Client: The target is a bacterial metal-binding protein.

Target sequence: MSSEHYKFFNHRECEFFPCHKGLEDDEFNCLFCYCPLYFLGDKCGGSFKITGSGVKDCTDCLFPHRKENYEKMMEKIRGFMREEAEKRKKDTEK

Starting minibinder: GPSYAEIQLFAYMRRVHHSLRRGSADLDELRRFLEIGRELGISYADVQRFMMDIAILNRNRDLARAVLRVAEELPEPESEEVRRRLRRYLQ

Backbone model:
């Protein structure tokens, strides 16, 4: 039987915990601390604002912190890494 | 389960964020974050935007100055946006 412990990390000892409001402390997933989907820009699928200075502000985004979103997070991360690998391969072939 | 490369990416994002949010502004550390990011497939430009956004969102002007110093060391096109935005922020 597979364990699901690797899909969730609750870092209560973090001095910033919880860094987002809107989830119960026991439900807050820290595994994707500072969302790796940051690099997808506006295609990340999360909740963000663009500030007046042009900063992507994810302060209110709970998408990476919800337990049920582990697989969706992994799908997006794997897609990003695959696309970056293809870009590096094409650059090398030129 | 996640691959080794994926685990390294998660650890990287977390380490960079925690280091910079705690107020680290050490130039050698910032340069190392750029190098490690490149090894993981993240461009210098993307890592610089990441560090810049952390500095601005946390209103850490010392960090913003350090990120600008590092951005001034890099090739013009990749770092031009970061340099411009940080100079404006630090005015």
């Amino acid at each position: 039987m597979s364990s699901e412990h690797y899909k969730f990390f609750n870092h209560r000892e973090c001095e910033f915990f919880p860094c987002h409001k809107g989830l119960e402390d026991d439900e807050f997933n820290c595994l994707f601390c500072y969302c790796p989907l940051y690099f997808l820009g506006d295609k990340c699928g999360g909740s963000f604002k663009i500030t007046g200075s042009g900063v992507k502000d994810c302060t209110d985004c709970l998408f990476p912190h919800r337990k049920e979103n582990y697989e969706k997070m992994m799908e997006k991360i794997r897609g990003f890494m695959r696309e970056e690998a293809e870009k590096r391969k094409k650059d090398t072939e030129k | 389960g996640p691959s080794y490369a994926e685990i390294q990416l998660f650890a990287y994002m977390r380490r960079v964020h925690h280091s910079l949010r705690r107020g680290s502004a050490d130039l050698d550390e910032l340069r190392r974050f750029l190098e490690i990011g490149r090894e993981l497939g993240i461009s210098y430009a993307d890592v610089q935007r990441f560090m810049m956004d952390i500095a601005i969102l946390n209103r850490n002007r010392d960090l913003a100055r350090a990120v600008l110093r590092v951005a001034e060391e890099l090739p013009e096109p990749e770092s031009e946006e970061v340099r411009r935005r940080l100079r404006r922020y630090l005015q």

Consultant: Every structure and binding effect discussed here is computed, not measured.

Client: What do the binder mutations Leu20Met in helix 1 and Phe33Tyr in helix 2 do?

Consultant: They make a poorer predicted binder. Neither original residue has a steady hold on the target, and the candidate cannot be placed reliably, so contacts do not explain the loss.

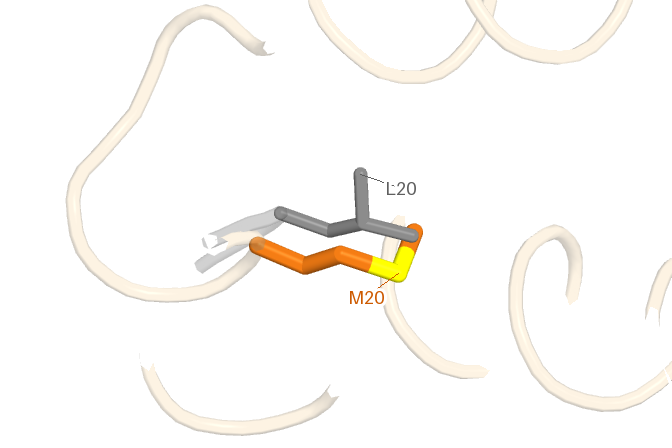
Binder Leu20Met, with the old side chain gray and the new one orange; target residues, blue in other close-ups, are too distant to appear. Only one of the repeated predictions is pictured each time, with dashes for its possible hydrogen bonds; the text counts only contacts that most of the models share.

Client: What about Ala5Met in helix 1 with Ile42Met in the loop after helix 2?

Consultant: Predicted affinity is far lower. Ala5 only grazes the target's Met81, while Ile42 rests against its Phe39. Longer methionines may fit badly, but the new binding geometry is uncertain and neither mutation can be singled out.

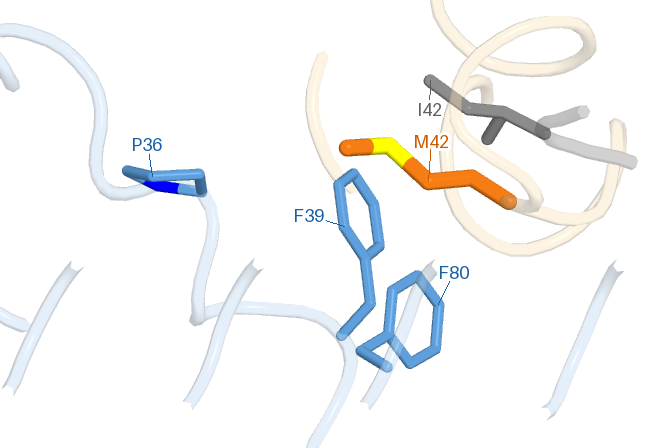
Binder Ile42Met beside target Pro36, Phe39 and Phe80.

Client: And Asp46Tyr alone, in helix 3?

Consultant: It is predicted to be harmful. Asp46 lies against target Phe39. An aromatic ring could in principle suit that neighbor, but no dependable complex emerges to show what the tyrosine does in this design.

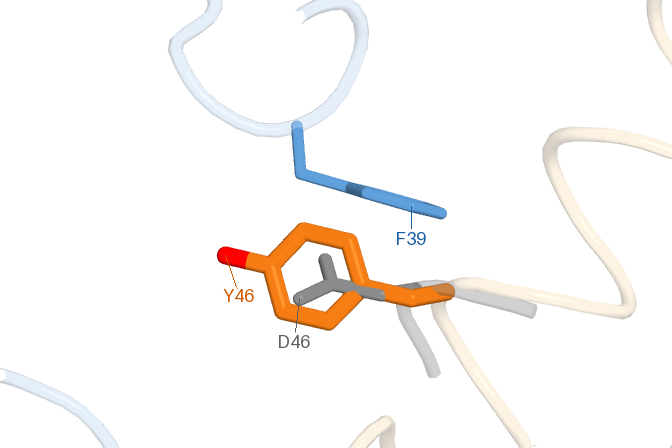
Binder Asp46Tyr beside target Phe39.

Client: How does Phe50Leu, also in helix 3, fare?

Consultant: It is predicted to be neutral. Phe50 contacts target Tyr34, Tyr38 and Phe39, and leucine keeps Tyr38 and Phe39. This aromatic patch apparently does not require a ring at position 50. The starting design remains the running best.

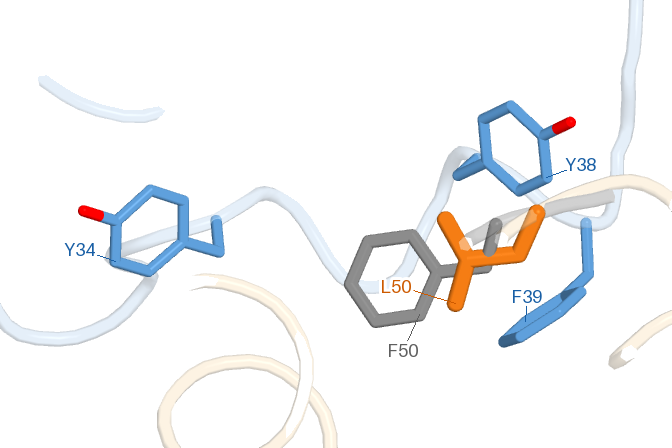
Binder Phe50Leu with target Tyr34, Tyr38 and Phe39.

Client: Suppose Met13Gly and Arg21Ile in helix 1 are combined with Ile42Tyr and Phe50Ile.

Consultant: That is expected to reduce affinity sharply. Met13, Ile42 and Phe50 all meet target Phe39, with Met13 also covering target Tyr34 and Pro36, and Arg21 leans on target Phe16. Glycine removes a packing side chain and tends to loosen helices, which may contribute, though the candidate's own contacts are unresolved.

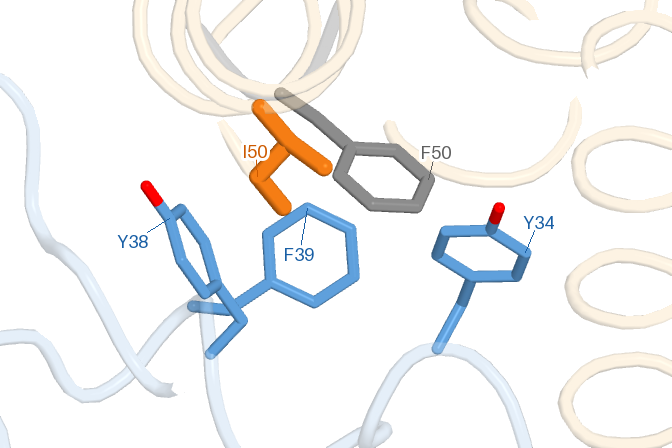
Binder Phe50Ile with target Tyr34, Tyr38 and Phe39.

Client: What happens with Asp53Ser in helix 3?

Consultant: Predicted affinity is about the same, and the mutation is not kept. Serine preserves the hydrogen bond to target Tyr38 but loses contact with target Val55. A negative charge therefore seems unnecessary here.

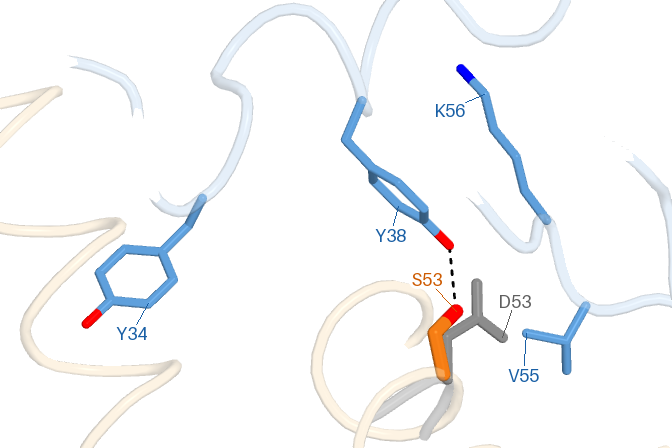
Binder Asp53Ser among target Tyr34, Tyr38, Val55 and Lys56.

Client: And Glu6Trp in helix 1 with Gly41Tyr in the loop after helix 2?

Consultant: The pair is predicted to be strongly deleterious. Glu6 forms a salt bridge with target Arg78 and lies along target Met74 and Met81, while Gly41 just brushes target Glu84 and Arg88. The new arrangement is unclear, but tryptophan cannot supply that salt bridge, and tyrosine may restrict the loop.

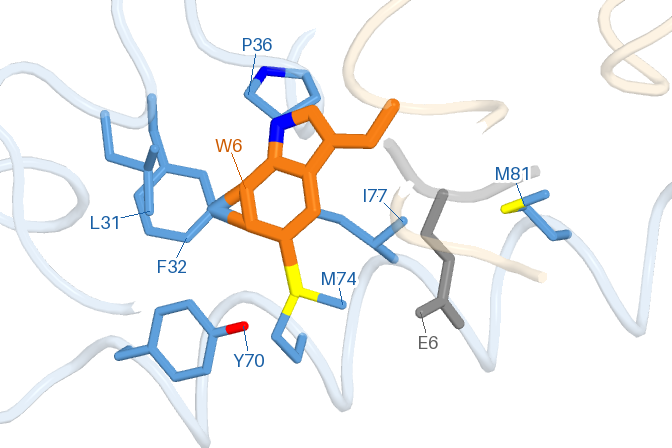
Binder Glu6Trp with target residues including Phe32, Met74, Ile77 and Met81.

Client: What about Ser19Ala in helix 1, plus Phe50Gln, Met51Leu and Ile54Asp in helix 3?

Consultant: This candidate is a better predicted binder and becomes the running best. Gln50 keeps phenylalanine's contacts with target Tyr34, Tyr38 and Phe39, Asp54 now just reaches Tyr34, and positions 19 and 51 still make no lasting contact. Elsewhere, binder His17 gains target Cys19 and Cys33, and binder Leu20 gains Tyr34, although some packing is lost, including binder Leu9 against target Met81. Polar side chains may suit the tyrosines' hydroxyl groups, but the credit belongs to the whole set.

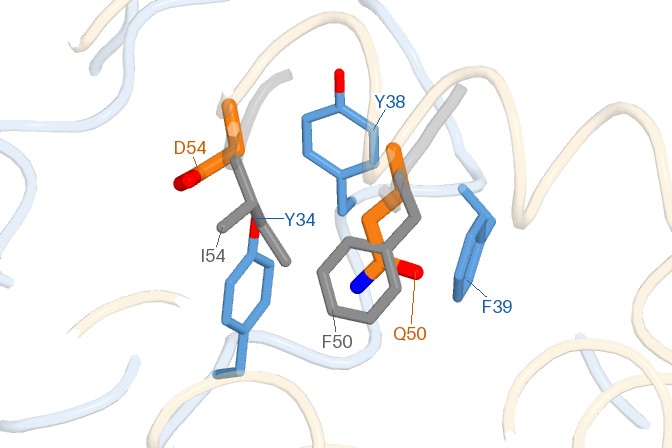
Binder Phe50Gln and Ile54Asp with target Tyr34, Tyr38 and Phe39.

Client: On that design, what do Arg38Tyr and Leu40His in helix 2 do?

Consultant: They lower predicted affinity greatly. Neither original residue steadily engages the target, and the candidate has no trustworthy placement. Replacing leucine with a polar ring might disturb the binder's own packing, but the contacts offer no explanation.

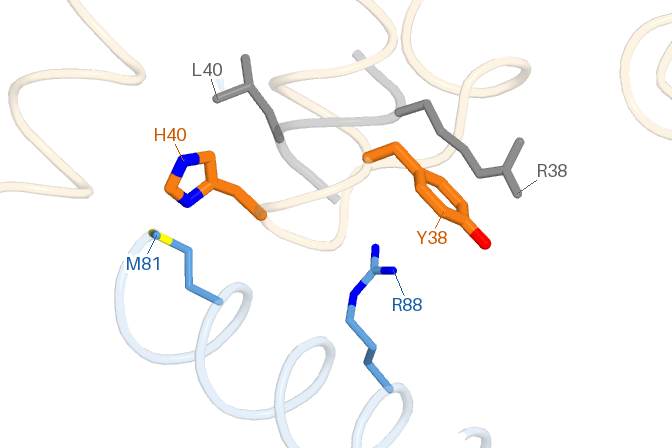
Binder Leu40His and Arg38Tyr with target Met81 and Arg88.

Client: How about Leu20Asn and Arg22Lys in helix 1?

Consultant: They are predicted to be harmful. Asn20 loses leucine's packing against target Tyr34, whereas Lys22 skims target Phe16 just as arginine does. Binder Asp46 also comes near the like-charged target Glu84. Lost hydrophobic contact and repulsion may outweigh gains such as a hydrogen bond from binder Gln50 to the backbone of target Cys35.

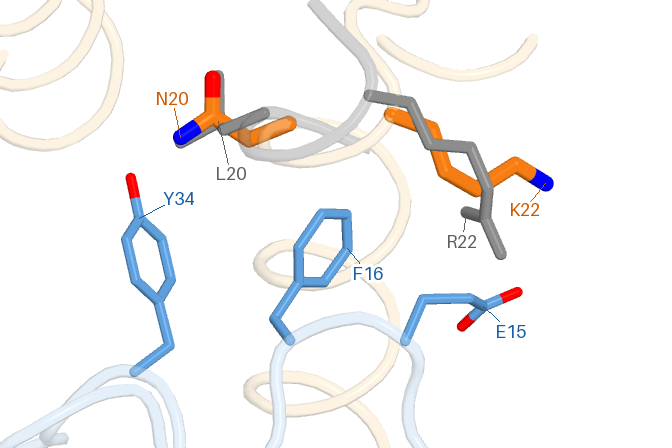
Binder Arg22Lys and Leu20Asn with target Glu15, Phe16 and Tyr34.

Client: What of Arg14Gln in helix 1, together with Leu20Glu, Ile42Leu and Asp53Ser?

Consultant: The result is a much poorer predicted binder, with no well-defined complex. In the running best, Arg14 lies against target Phe9 and Cys33 and hydrogen-bonds to the target backbone at Cys30 and Leu31. The shorter glutamine may not reach, and Glu20 would put a charge where leucine covers target Tyr34. Neither effect is isolated.

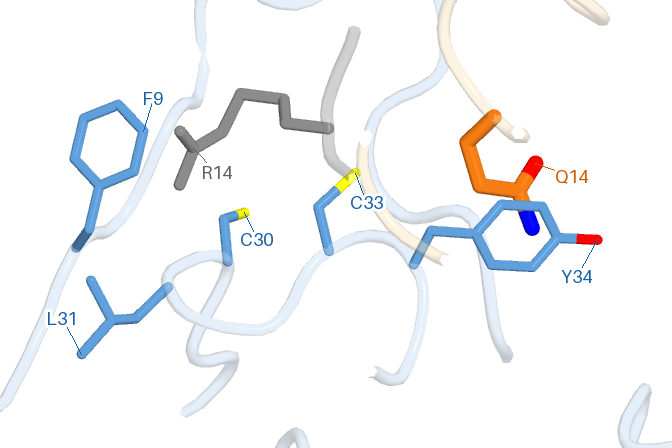
Binder Arg14Gln, laid onto the earlier design's pose, with target Phe9, Cys30, Leu31, Cys33 and Tyr34.

Client: And Phe10Trp and Arg14Tyr in helix 1, Ile42Pro in the loop and Leu57Phe in helix 3?

Consultant: Expected affinity falls steeply. Phe10 nestles among the target's hydrophobic Leu31, Phe32, Met74 and Ile77, and Leu57 meets target Asp57. Larger rings may crowd these sites, tyrosine lacks arginine's array of hydrogen-bond donors, and proline may reshape the loop beside target Phe39. Without a reliable structure, these remain possibilities.

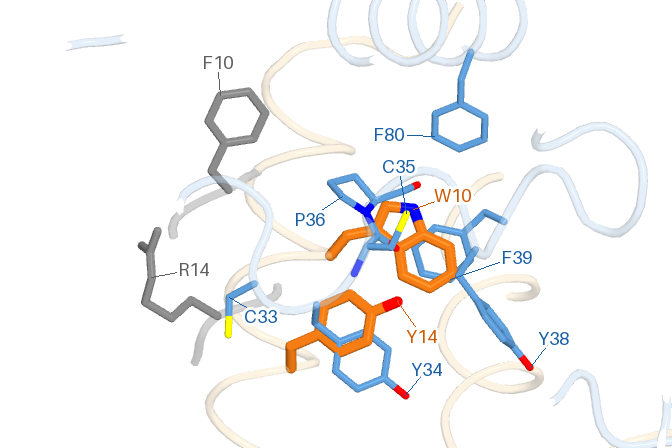
Binder Phe10Trp and Arg14Tyr, laid onto the earlier design's pose, with target residues including Tyr34, Pro36 and Phe39.

Client: What do Pro2Ile and Ala5Ser do at the binder's N-terminal end?

Consultant: They are predicted to be very harmful. Pro2 sits against target Tyr6, while isoleucine gives that up for glancing contact with target Tyr70, Met74 and Arg78. Position 5 grazes target Met81 either way. Proline stacks well on aromatic rings, so that loss is a plausible cause, though serine may also weaken the helix.

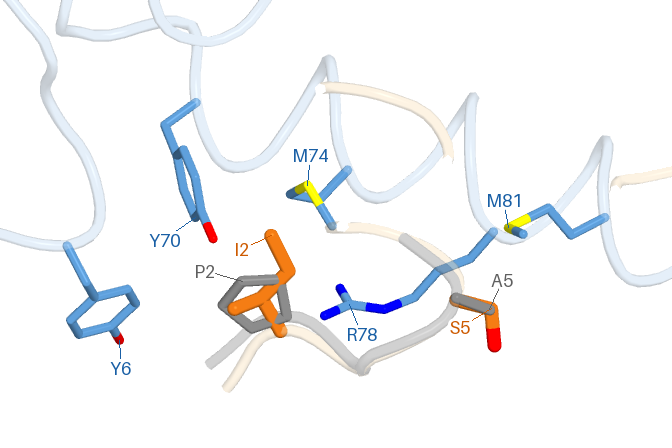
Binder Pro2Ile and Ala5Ser with target Tyr6, Tyr70, Met74, Arg78 and Met81.

Client: How does His18Phe in helix 1 fare with Asp54Ile?

Consultant: Predicted affinity is much lower. His18 lightly touches target Cys14, Phe16 and Cys33, and Asp54 is at the edge of target Tyr34. Both sites may prefer polar side chains, but such faint contacts explain little, and the new ones cannot be assigned.

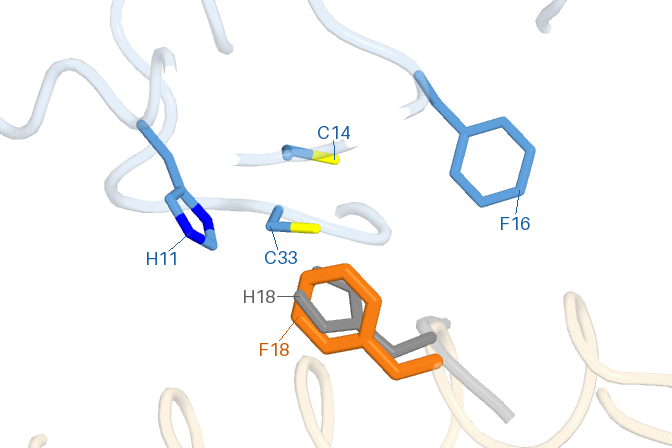
Binder His18Phe with target His11, Cys14, Phe16 and Cys33.

Client: What about Arg38Tyr with Asp46Tyr?

Consultant: Together they are predicted to be beneficial, and both join the running best. Tyr38 reaches target Arg88, adding packing and a backbone hydrogen bond. Tyr46 keeps target Phe39, extends to target Phe80 and Glu84, and hydrogen-bonds to that glutamate. Tyrosine seems well matched there, offering a ring to the phenylalanines and a hydroxyl to the acid. Yet Asp46Tyr alone lowers the starting design's predicted affinity, so its value apparently depends on Tyr38, the mutations already adopted, or both.

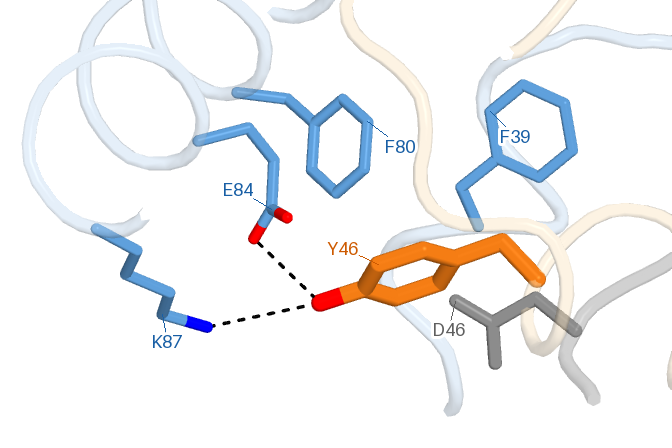
Binder Asp46Tyr with target Phe39, Phe80, Glu84 and Lys87.

Client: Suppose the mutations are Gly1Leu, Arg21Lys, Arg22Lys and, in helix 3, Val47Glu.

Consultant: They are expected to reduce affinity severely. The backbone of Gly1 hydrogen-bonds to target Arg78, both arginines rest on target Phe16, and Val47 now contacts target Phe39. The candidate's position is uncertain, but burying glutamate beside Phe39 could be costly, and lysines lack arginine's flat stacking surface.

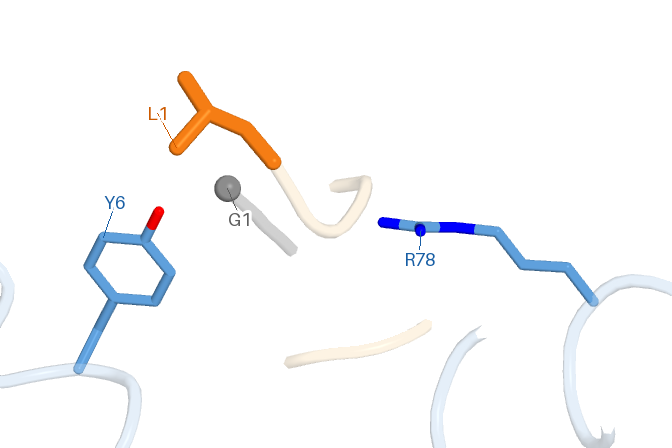
Binder Gly1Leu with target Tyr6 and Arg78.

Client: And Arg14Phe, Arg22Trp, Val47Tyr and Asp54Ile?

Consultant: That set is predicted to be highly deleterious and yields no credible bound arrangement. Phenylalanine cannot reproduce Arg14's hydrogen bond to the backbone of target Leu31, nor isoleucine the one Asp54 now makes to target Tyr34. The added bulk near target Phe16 and Phe39 may also matter.

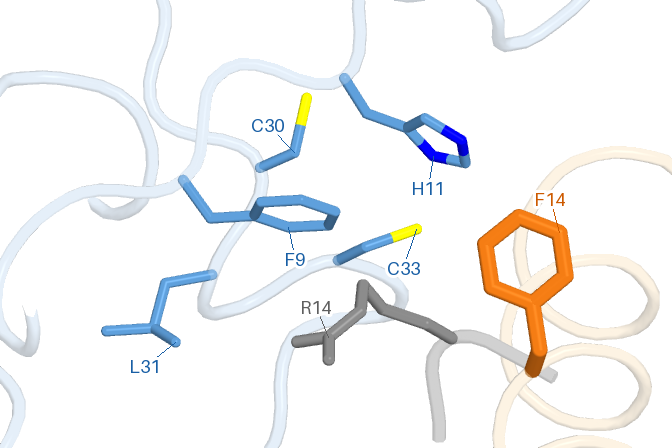
Binder Arg14Phe, laid onto the earlier design's pose, with target Phe9, His11, Cys30, Leu31 and Cys33.

Client: What does Gly37Ile in helix 2 do?

Consultant: Predicted affinity is higher, so it is carried forward. Neither residue makes steady contact with the target, although binder Glu6 regains target Met74. Replacing a flexible glycine may firm up the helix, but direct contacts do not account for the gain.

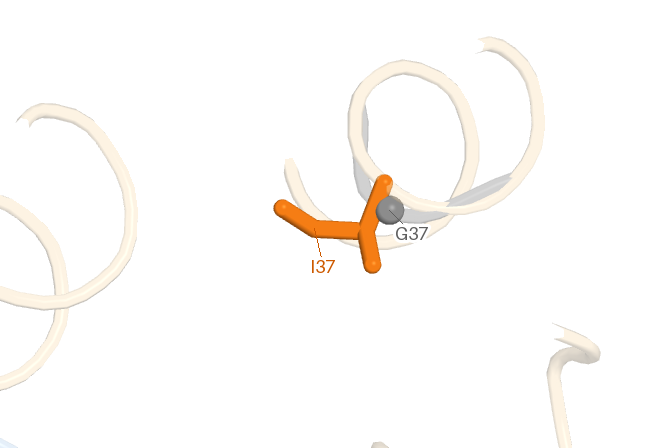
Binder Gly37Ile, with no target residue close enough to be drawn.

Client: Which design is best overall?

Consultant: The one carrying Ser19Ala, Gly37Ile, Arg38Tyr, Asp46Tyr, Phe50Gln, Met51Leu and Ile54Asp. It is a far better predicted binder than the start, with a confidently modelled interface.

Final sequence: GPSYAEIQLFAYMRRVHHALRRGSADLDELRRFLEIIYELGISYAYVQRQLMDDAILNRNRDLARAVLRVAEELPEPESEEVRRRLRRYLQ

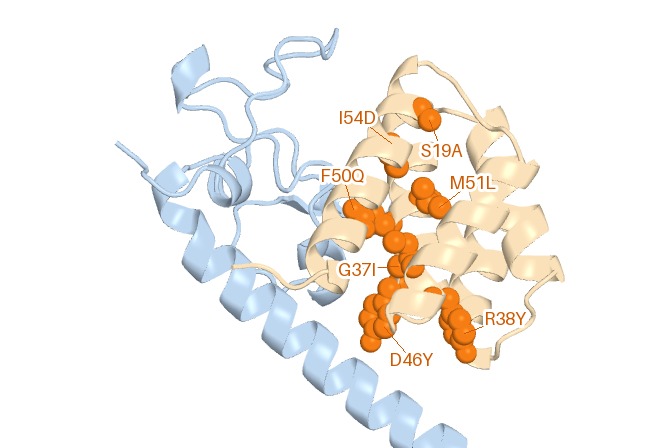
The whole final complex, with the target pale blue, the binder pale orange and side chains that differ from the start as orange spheres.

Client: So what does this target want from a binder?

Consultant: The predictions favor broad coverage of the target's Tyr34, Tyr38 and Phe39. Hydrophobic binder residues Met13, Leu20, Ile42 and Val47 supply packing, while polar Gln50, Asp53 and Asp54 add hydrogen bonds. Leucine at 50 and serine at 53 are each tolerated in the starting design. Tyrosines at 38 and 46, introduced together, extend the interface along the target helix bearing Phe80, Glu84 and Arg88. Away from direct contact, isoleucine is favored over glycine at 37.

The favored designs also keep binder Pro2 on target Tyr6, acidic Glu6 paired with target Arg78, aromatic Phe10 among target Phe32, Met74 and Ile77, and Arg14 bonded to the target backbone. The predictions argue against polar or charged replacements at binder positions 20 and 47, glycine at 13, a return to isoleucine at 54, and bulky new rings at 6, 10 and 14. Those warnings come from combined mutations, so each is tentative for any single position.